The target is the TUDOR domain-containing hypervirulence associated protein from Streptomyces: MPDYKVGDQIMFHDAERSELLNLTAPVTPAVGTITKVDADDHPPKYTVQREDGSTTTLGRSDFLTQE

The starting binder is a 120-residue nanobody: EVQLVESGGGLVQPGGSLRLSCTTSTSIFTILGSGWYRQAPGKQRELVASILMQDLIYYADSMKGRFTISRDNARNTVFLEMNNLTTEDTAVYYCNAFIQKSPGRIREYWGQGTQVTVSS

Computed backbone of the complex, before any changes:
Amino acid sequence: MPDYKVGDQIMFHDAERSELLNLTAPVTPAVGTITKVDADDHPPKYTVQREDGSTTTLGRSDFLTQE
Amino acid sequence: EVQLVESGGGLVQPGGSLRLSCTTSTSIFTILGSGWYRQAPGKQRELVASILMQDLIYYADSMKGRFTISRDNARNTVFLEMNNLTTEDTAVYYCNAFIQKSPGRIREYWGQGTQVTVSS
């Protein structure tokens, strides 16, 4: 099980951008950089920054690059 | 550097078909996924289809049944077969790819786009 850390880039389902790109797509792939890890939350939370500088909060279920 | 090159666009009559191709220039990095997007003048870019590792495929609902995404891993090429085209499909079509450069390093690359025009 990989430990995700600040600075890691991940591919994720971007539900917020799904409405802007296509409301009917079930998965909207995106890439971003983890800028904060709240590992003590249950479940853990990750702040992820997109290339445009905007951020979103994700759980592991939003990640698309799992083994 | 990684480059994506689209081809196959052009002018087609309503009811016609086109096949778009997107070739990614790397043979050393893992391609985690690719997708096709389109943007008509004055509109936001929208997702058409995605193909991820293990051939997980997703379509926007409005494209389902008319468009088919596929991949030739030997040539690092992703295709979009478009059938029963209408004037509402007129747009610039872009491909993208998500490429793992190393552990924890994933970059998104875009092609420059190929024009599809559906006109009688």
């Amino acid at each position: 099980m990989p430990d995700y850390k600040v600075g890691d880039q991940i591919m994720f389902h971007d539900a917020e951008r799904s409405e802007l790109l296509n409301l009917t797509a079930p998965v909207t792939p995106a890439v971003g950089t983890i800028t904060k890890v709240d590992a003590d939350d249950h479940p853990p939370k990750y702040t992820v920054q997109r290339e445009d500088g905007s951020t979103t909060t994700l759980g592991r279920s939003d990640f698309l690059t799992q083994e | 550097e990684v480059q994506l090159v689209e081809s196959g666009g052009g002018l087609v009559q309503p009811g016609g078909s086109l096949r778009l191709s997107c070739t990614t220039s790397t043979s050393i990095f893992t391609i985690l996924g690719s997708g096709w997007y389109r943007q008509a003048p004055g509109k936001q870019r929208e997702l058409v289809a995605s193909i991820l590792m293990q051939d997980l495929i997703y379509y926007a609902d409005s494209m389902k049944g008319r468009f088919t995404i596929s991949r030739d891993n030997a040539r690092n090429t992703v295709f979009l077969e478009m059938n029963n085209l209408t004037t509402e499909d007129t747009a610039v079509y872009y491909c993208n790819a998500f490429i793992q450069k190393s552990p924890g390093r994933i970059r998104e690359y875009w092609g420059q786009g190929t024009q599809v025009t559906v006109s009688s």

The site centres on target strand residues Q9, I10, M11, P29 and V31, flanked by loops carrying V27 and L64. It offers hydrophobic side chains for packing and exposed backbone for hydrogen bonds. Initially, binder L32 in CDR1 and F98 in CDR3 meet M11, binder L52 in CDR2 meets L64, and binder G104 and I106 in CDR3 bond to the backbone of Q9.

Numbering runs sequentially along each chain and follows no antibody scheme. All structures and binding changes here are computational predictions, with nothing measured in the lab. Each mutant is compared with the parent sequence, the best design up to that point.

## Mutant 1

Substituting M to P at position 53 and Y to N at position 58, both in CDR2, is expected to enhance affinity greatly. Binder M53 has no stable contact, whereas proline lies against target M11 and L64 and may stiffen the loop. Binder Y58 rests on target P26 and V27; the smaller asparagine keeps the V27 contact and adds a hydrogen bond to its backbone.

Elsewhere, binder L52 settles onto target V27 and P29, binder S50 leaves P29, and a potentially repulsive pairing of binder E108 with target E51 disappears. Both substitutions enter the parent sequence, their separate contributions unknown.

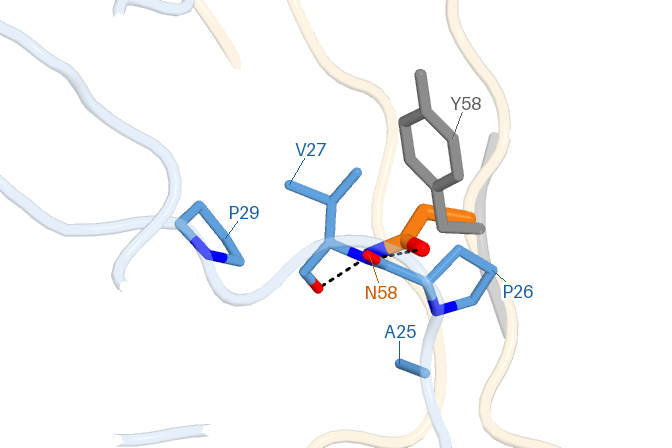
Y to N at position 58, with the old side chain gray, the new one orange, and target A25, P26, V27 and P29 blue. Only one of the repeated predictions is pictured each time, with dashes for its possible hydrogen bonds; a bond that most other predictions lack is treated as absent in the text.

## Mutant 2

This mutant combines G to Q at position 33, F to E at 98, G to A at 104 and R to I at 105. The predicted effect is strongly negative, and no reliable binding pose emerges. In the parent sequence, F98 covers target M11, P29, A30 and V31. Burying a charge there is probably costly, although the other substitutions may contribute.

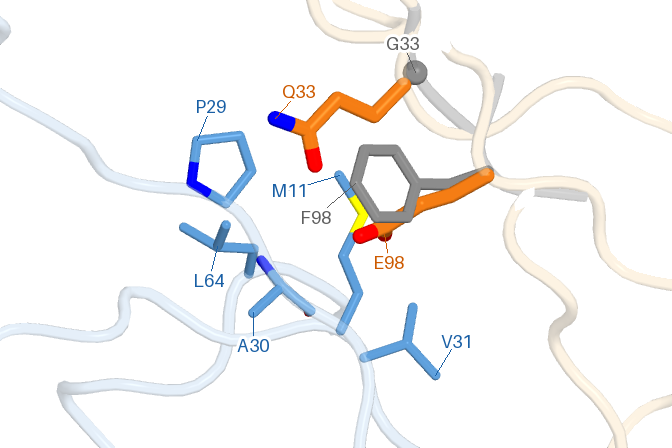
F to E at position 98 and G to Q at 33, overlaid on the parent pose near target M11, P29 and V31.

## Mutant 3

With T to N at position 30 and L to I at 52, predicted affinity is essentially unchanged. Neither residue at binder position 30 holds a steady contact, and isoleucine meets target V27 and P29 just as the similarly sized leucine does. The parent sequence stays.

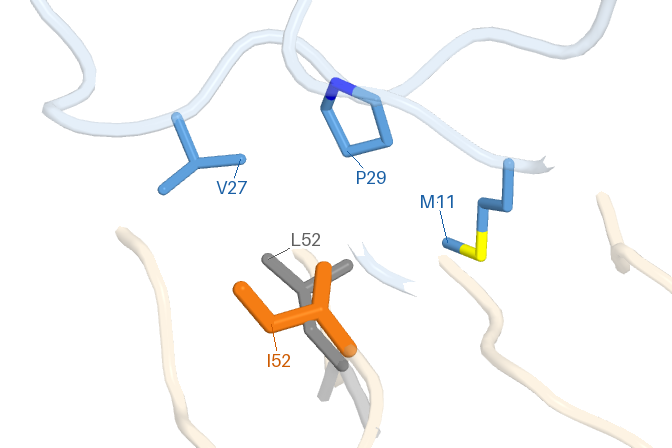
L to I at position 52, beside target M11, V27 and P29.

## Mutant 4

Changing L to F at position 52 and F to W at 98 is expected to give a much weaker binder. Both positions normally touch target P29, so enlarging them together might crowd it. The mutant cannot be placed with confidence, leaving that explanation tentative.

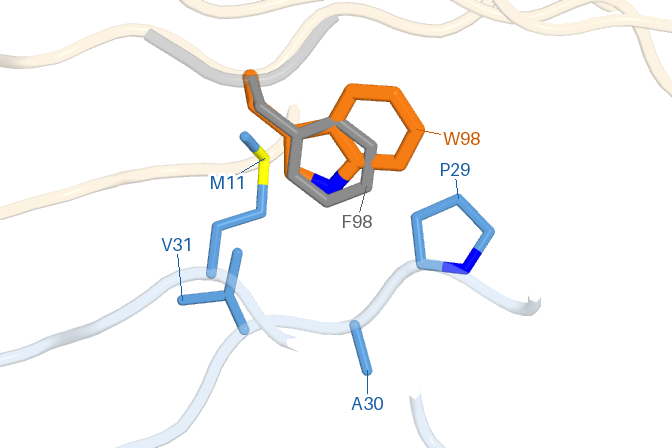
F to W at position 98, with target M11, P29, A30 and V31.

## Mutant 5

Here the substitutions are L to W at position 52, Q to R at 54, G to S at 104 and R to K at 105. The predicted effect is positive, and all four join the parent sequence.

Tryptophan's broad ring retains target V27 and P29 while also reaching M11 and L64. Binder Q54 only grazes target Q66, but the longer arginine hydrogen-bonds to the backbone of target F63 and T65 and lies against the oppositely charged E67.

The pose shifts, with some costs. Binder positions 104 and 105 give up their bonds to the backbone of target Q9 and G7, while binder Q100 and P103 form new ones with Q9. Binder L47, P53 and D61 lose packing against target A25, M11 and T24, respectively. The CDR2 gains plausibly outweigh these losses, though no substitution is tested alone.

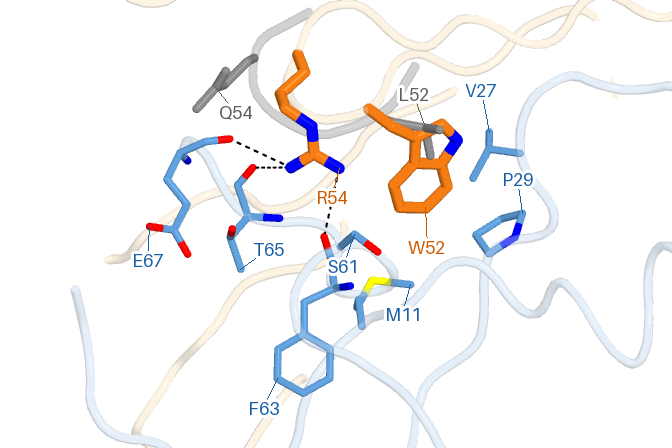
L to W at position 52 and Q to R at 54, among target M11, V27, P29, F63, T65 and E67.

## Mutant 6

Together, L to Y at position 32, N to R at 58, F to Y at 98 and S to Q at 104 are expected to reduce affinity sharply. No dependable complex is predicted. Arginine may be too long to reproduce asparagine's bond to target V27, and both tyrosines bring hydroxyls to positions that contact the nonpolar target M11.

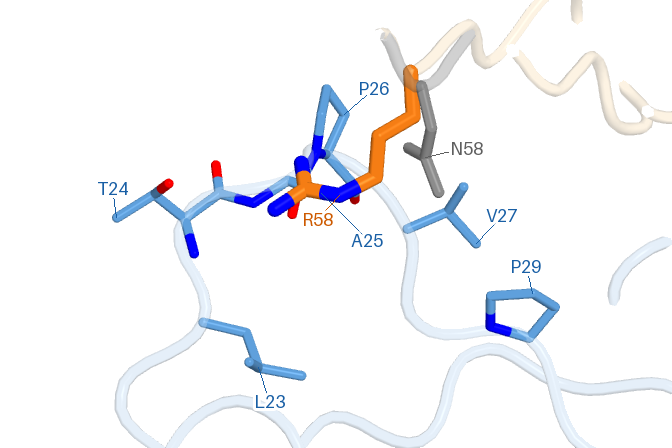
N to R at position 58, overlaid on the parent pose near target A25, P26 and V27.

## Mutant 7

A mutant carrying N to Q at position 58 and P to Y at 103 is expected to be a far weaker binder. Glutamine lies along target A25, P26 and V27 but lacks the hydrogen bond to V27, whereas binder Y103 preserves the backbone pairing with target Q9. This suggests that one extra methylene misplaces the amide, though losing proline's rigidity could also matter.

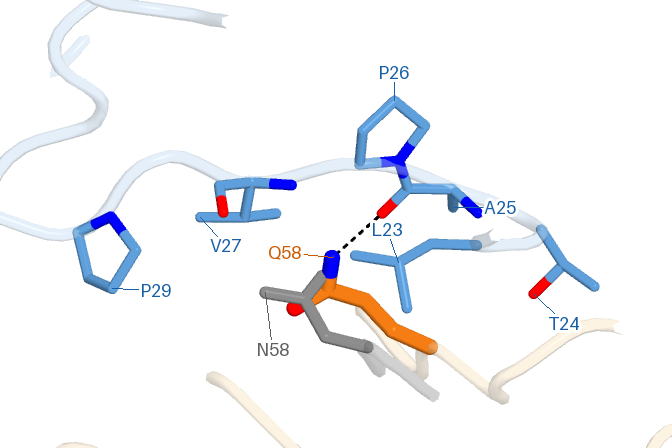
N to Q at position 58, alongside target A25, P26 and V27.

## Mutant 8

For N to A at position 58 with P to D at 103, the predicted effect is again strongly negative. The pose is uncertain, but alanine has no side-chain group to bond with target V27, and aspartate may be unwelcome near the acidic target D8.

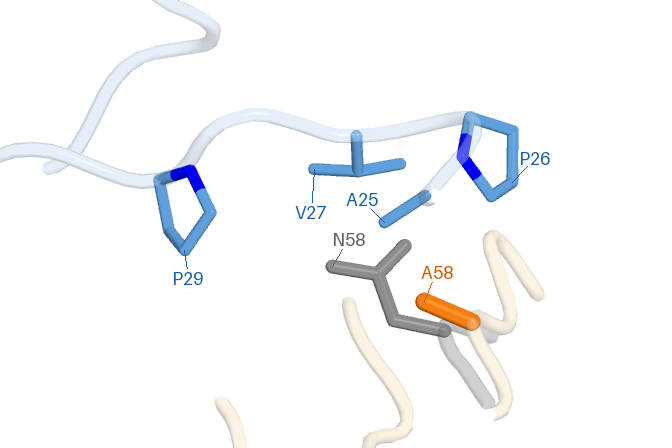
N to A at position 58, with target A25, P26, V27 and P29.

## Mutant 9

Substituting P to G at position 53 and N to I at 58 is expected to reduce affinity substantially. Glycine only brushes target L64 and T65, where proline fits snugly, and isoleucine loses the bond to target V27. Binder W52 also loses its V27 packing and R54 both backbone bonds, suggesting that CDR2 loosens as a unit.

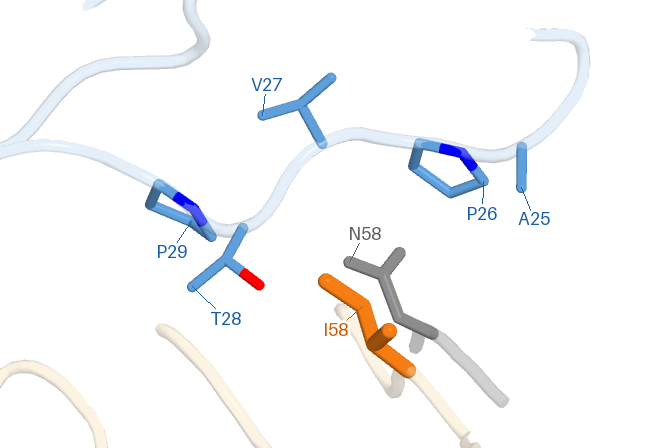
N to I at position 58, beside target P26, V27, T28 and P29.

## Mutant 10

This mutant has R to F at position 54, N to F at 58, P to V at 103 and I to M at 106. It is expected to be a much weaker binder and has no trustworthy pose. One likely factor is that phenylalanine side chains cannot supply the hydrogen bonds that binder R54 and N58 make to the target backbone.

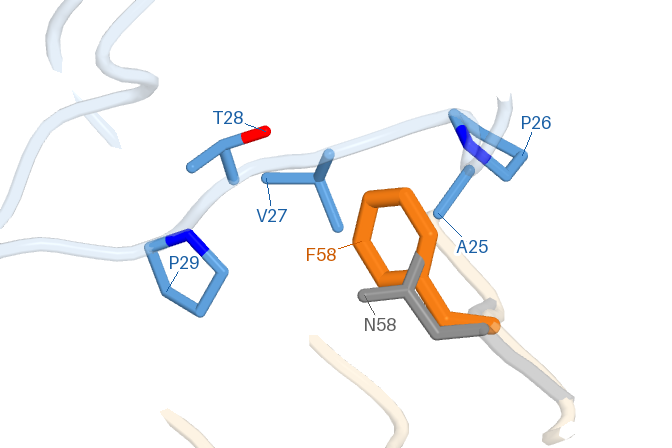
N to F at position 58, overlaid on the parent pose near target P26, V27 and P29.

## Mutant 11

Combining T to L at position 30, L to W at 32, W to H at 52 and F to G at 98 has a large negative predicted effect. The binder's placement is unresolved. Three side chains around target M11 change at once, one growing, one becoming more polar and one vanishing, which probably dismantles that hydrophobic cluster.

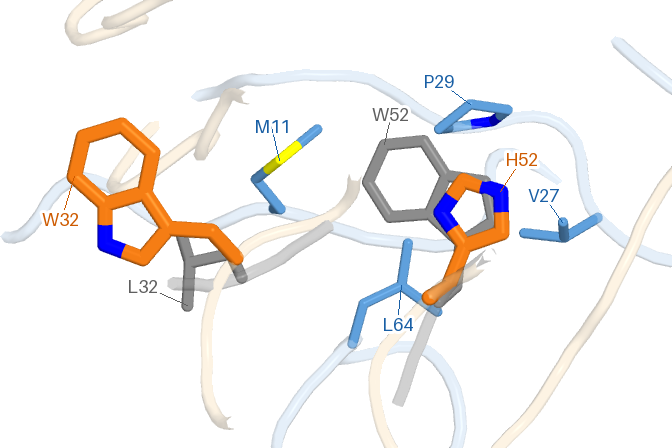
W to H at position 52 and L to W at 32, overlaid on the parent pose with target M11, V27, P29 and L64.

## Mutant 12

The pair L to A at position 32 and P to A at 53 is expected to reduce affinity greatly. Binder A32 scarcely reaches target M11. Binder A53 keeps target L64 but loses T65, and neighbouring R54 loses its bond to T65 too. Alanine's methyl group seems too small to fill one or both spaces.

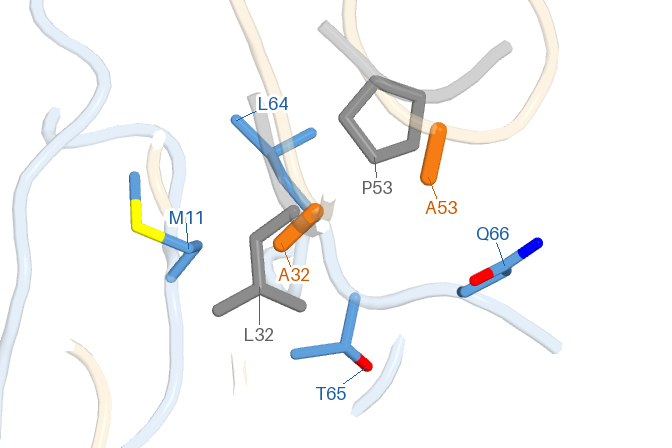
P to A at position 53 and L to A at 32, near target M11, L64 and T65.

## Mutant 13

With S to G at position 104 and R to M at 107, the predicted effect is negative. Glycine regains its backbone pairing with target Q9, while methionine drops arginine's faint contact there. In CDR2, however, W52 loses target L64, and P53 and R54 lose their contacts with target T65. A local gain may come at the expense of the overall fit.

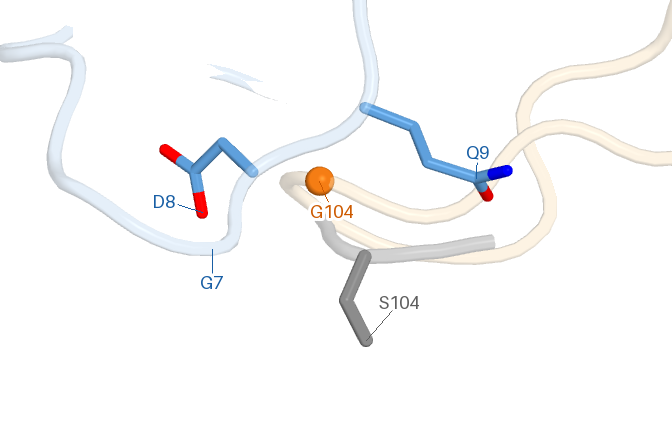
S to G at position 104, next to target G7, D8 and Q9.

## Mutant 14

Changing I to E at position 31, L to D at 32, P to G at 53 and S to Y at 104 is expected to yield a far weaker binder. No convincing pose results. Plausible causes include placing a charge beside target M11 and removing proline's packing against target L64 and T65.

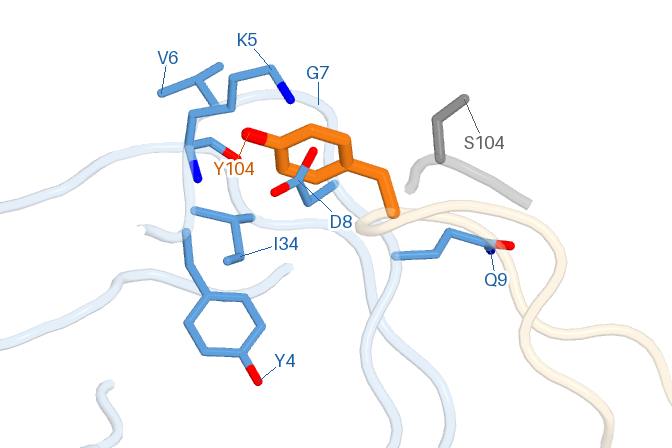
S to Y at position 104, overlaid on the parent pose near target G7, D8 and Q9.

## Mutant 15

The substitutions are I to L at position 57, F to N at 98, S to D at 104 and I to P at 106. Their predicted effect is strongly negative, with the binding geometry left uncertain. Binder I106 normally contacts target Q9, I10, M11 and V31 and bonds to Q9 through its backbone. Proline, which lacks a backbone NH, could disturb this arrangement, and asparagine is probably a poor replacement for the ring against M11.

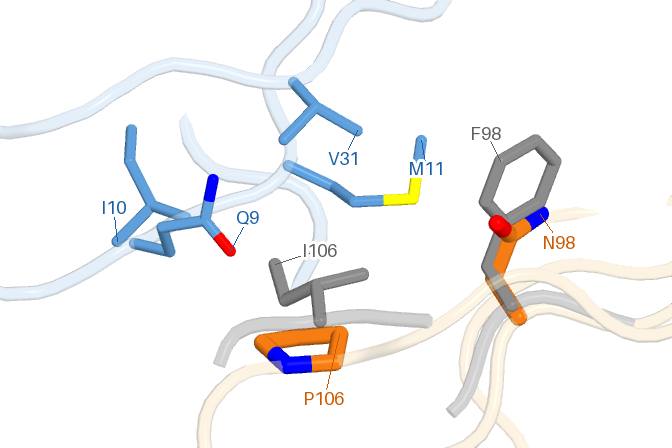
I to P at position 106 and F to N at 98, overlaid on the parent pose with target Q9, I10, M11 and V31.

## Mutant 16

Introducing P to V at position 53, R to Q at 54, F to Y at 98 and I to T at 106 is expected to reduce affinity severely. Without a credible pose, contacts cannot identify the cause. Two new hydroxyls near target M11 may be unfavorable, and glutamine may fall short of the backbone that arginine reaches.

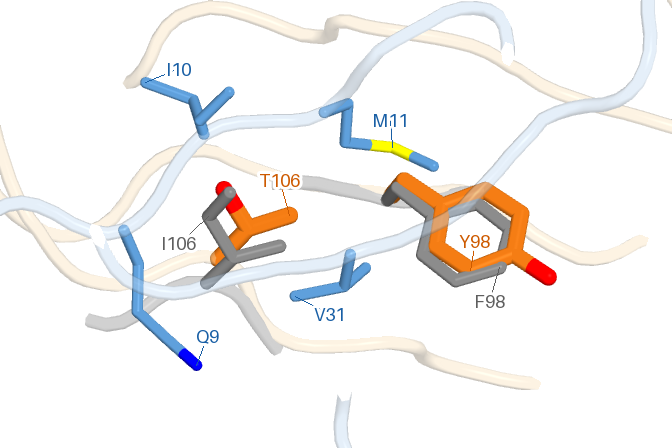
I to T at position 106 and F to Y at 98, overlaid on the parent pose beside target Q9, I10, M11 and V31.

## What the target wants

The best design is mutant 5, which includes the substitutions of mutant 1: EVQLVESGGGLVQPGGSLRLSCTTSTSIFTILGSGWYRQAPGKQRELVASIWPRDLINYADSMKGRFTISRDNARNTVFLEMNNLTTEDTAVYYCNAFIQKSPSKIREYWGQGTQVTVSS

It is expected to be a much stronger binder than the starting nanobody, although its interface is predicted with only moderate confidence.

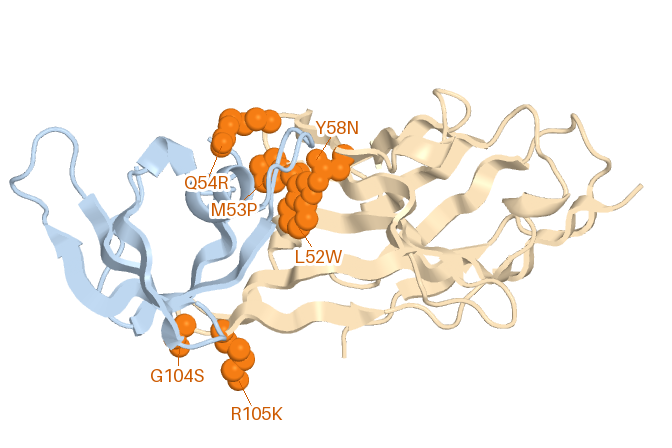
The whole final complex, with the target pale blue, the binder pale orange and side chains that differ from the start as orange spheres.

The predictions favor hydrophobic cover for target M11, supplied by binder L32, W52, F98 and I106. Beside it, they favor proline at 53 against target L64 and T65. Around this core, they favor hydrogen bonds to the target backbone: a short amide at 58 for V27, a long donor such as arginine at 54 for F63 and T65, and a CDR3 that holds Q100, P103 and I106 against Q9.

The predictions disfavor mutants that bring charge or polarity into the hydrophobic cluster, shrink its side chains, or replace P53, N58 or F98. Added bulk is not a general solution, since tryptophan accompanies a gain at position 52 but losses at 32 and 98. Because every mutant changes several residues, these preferences remain inferences about the individual positions.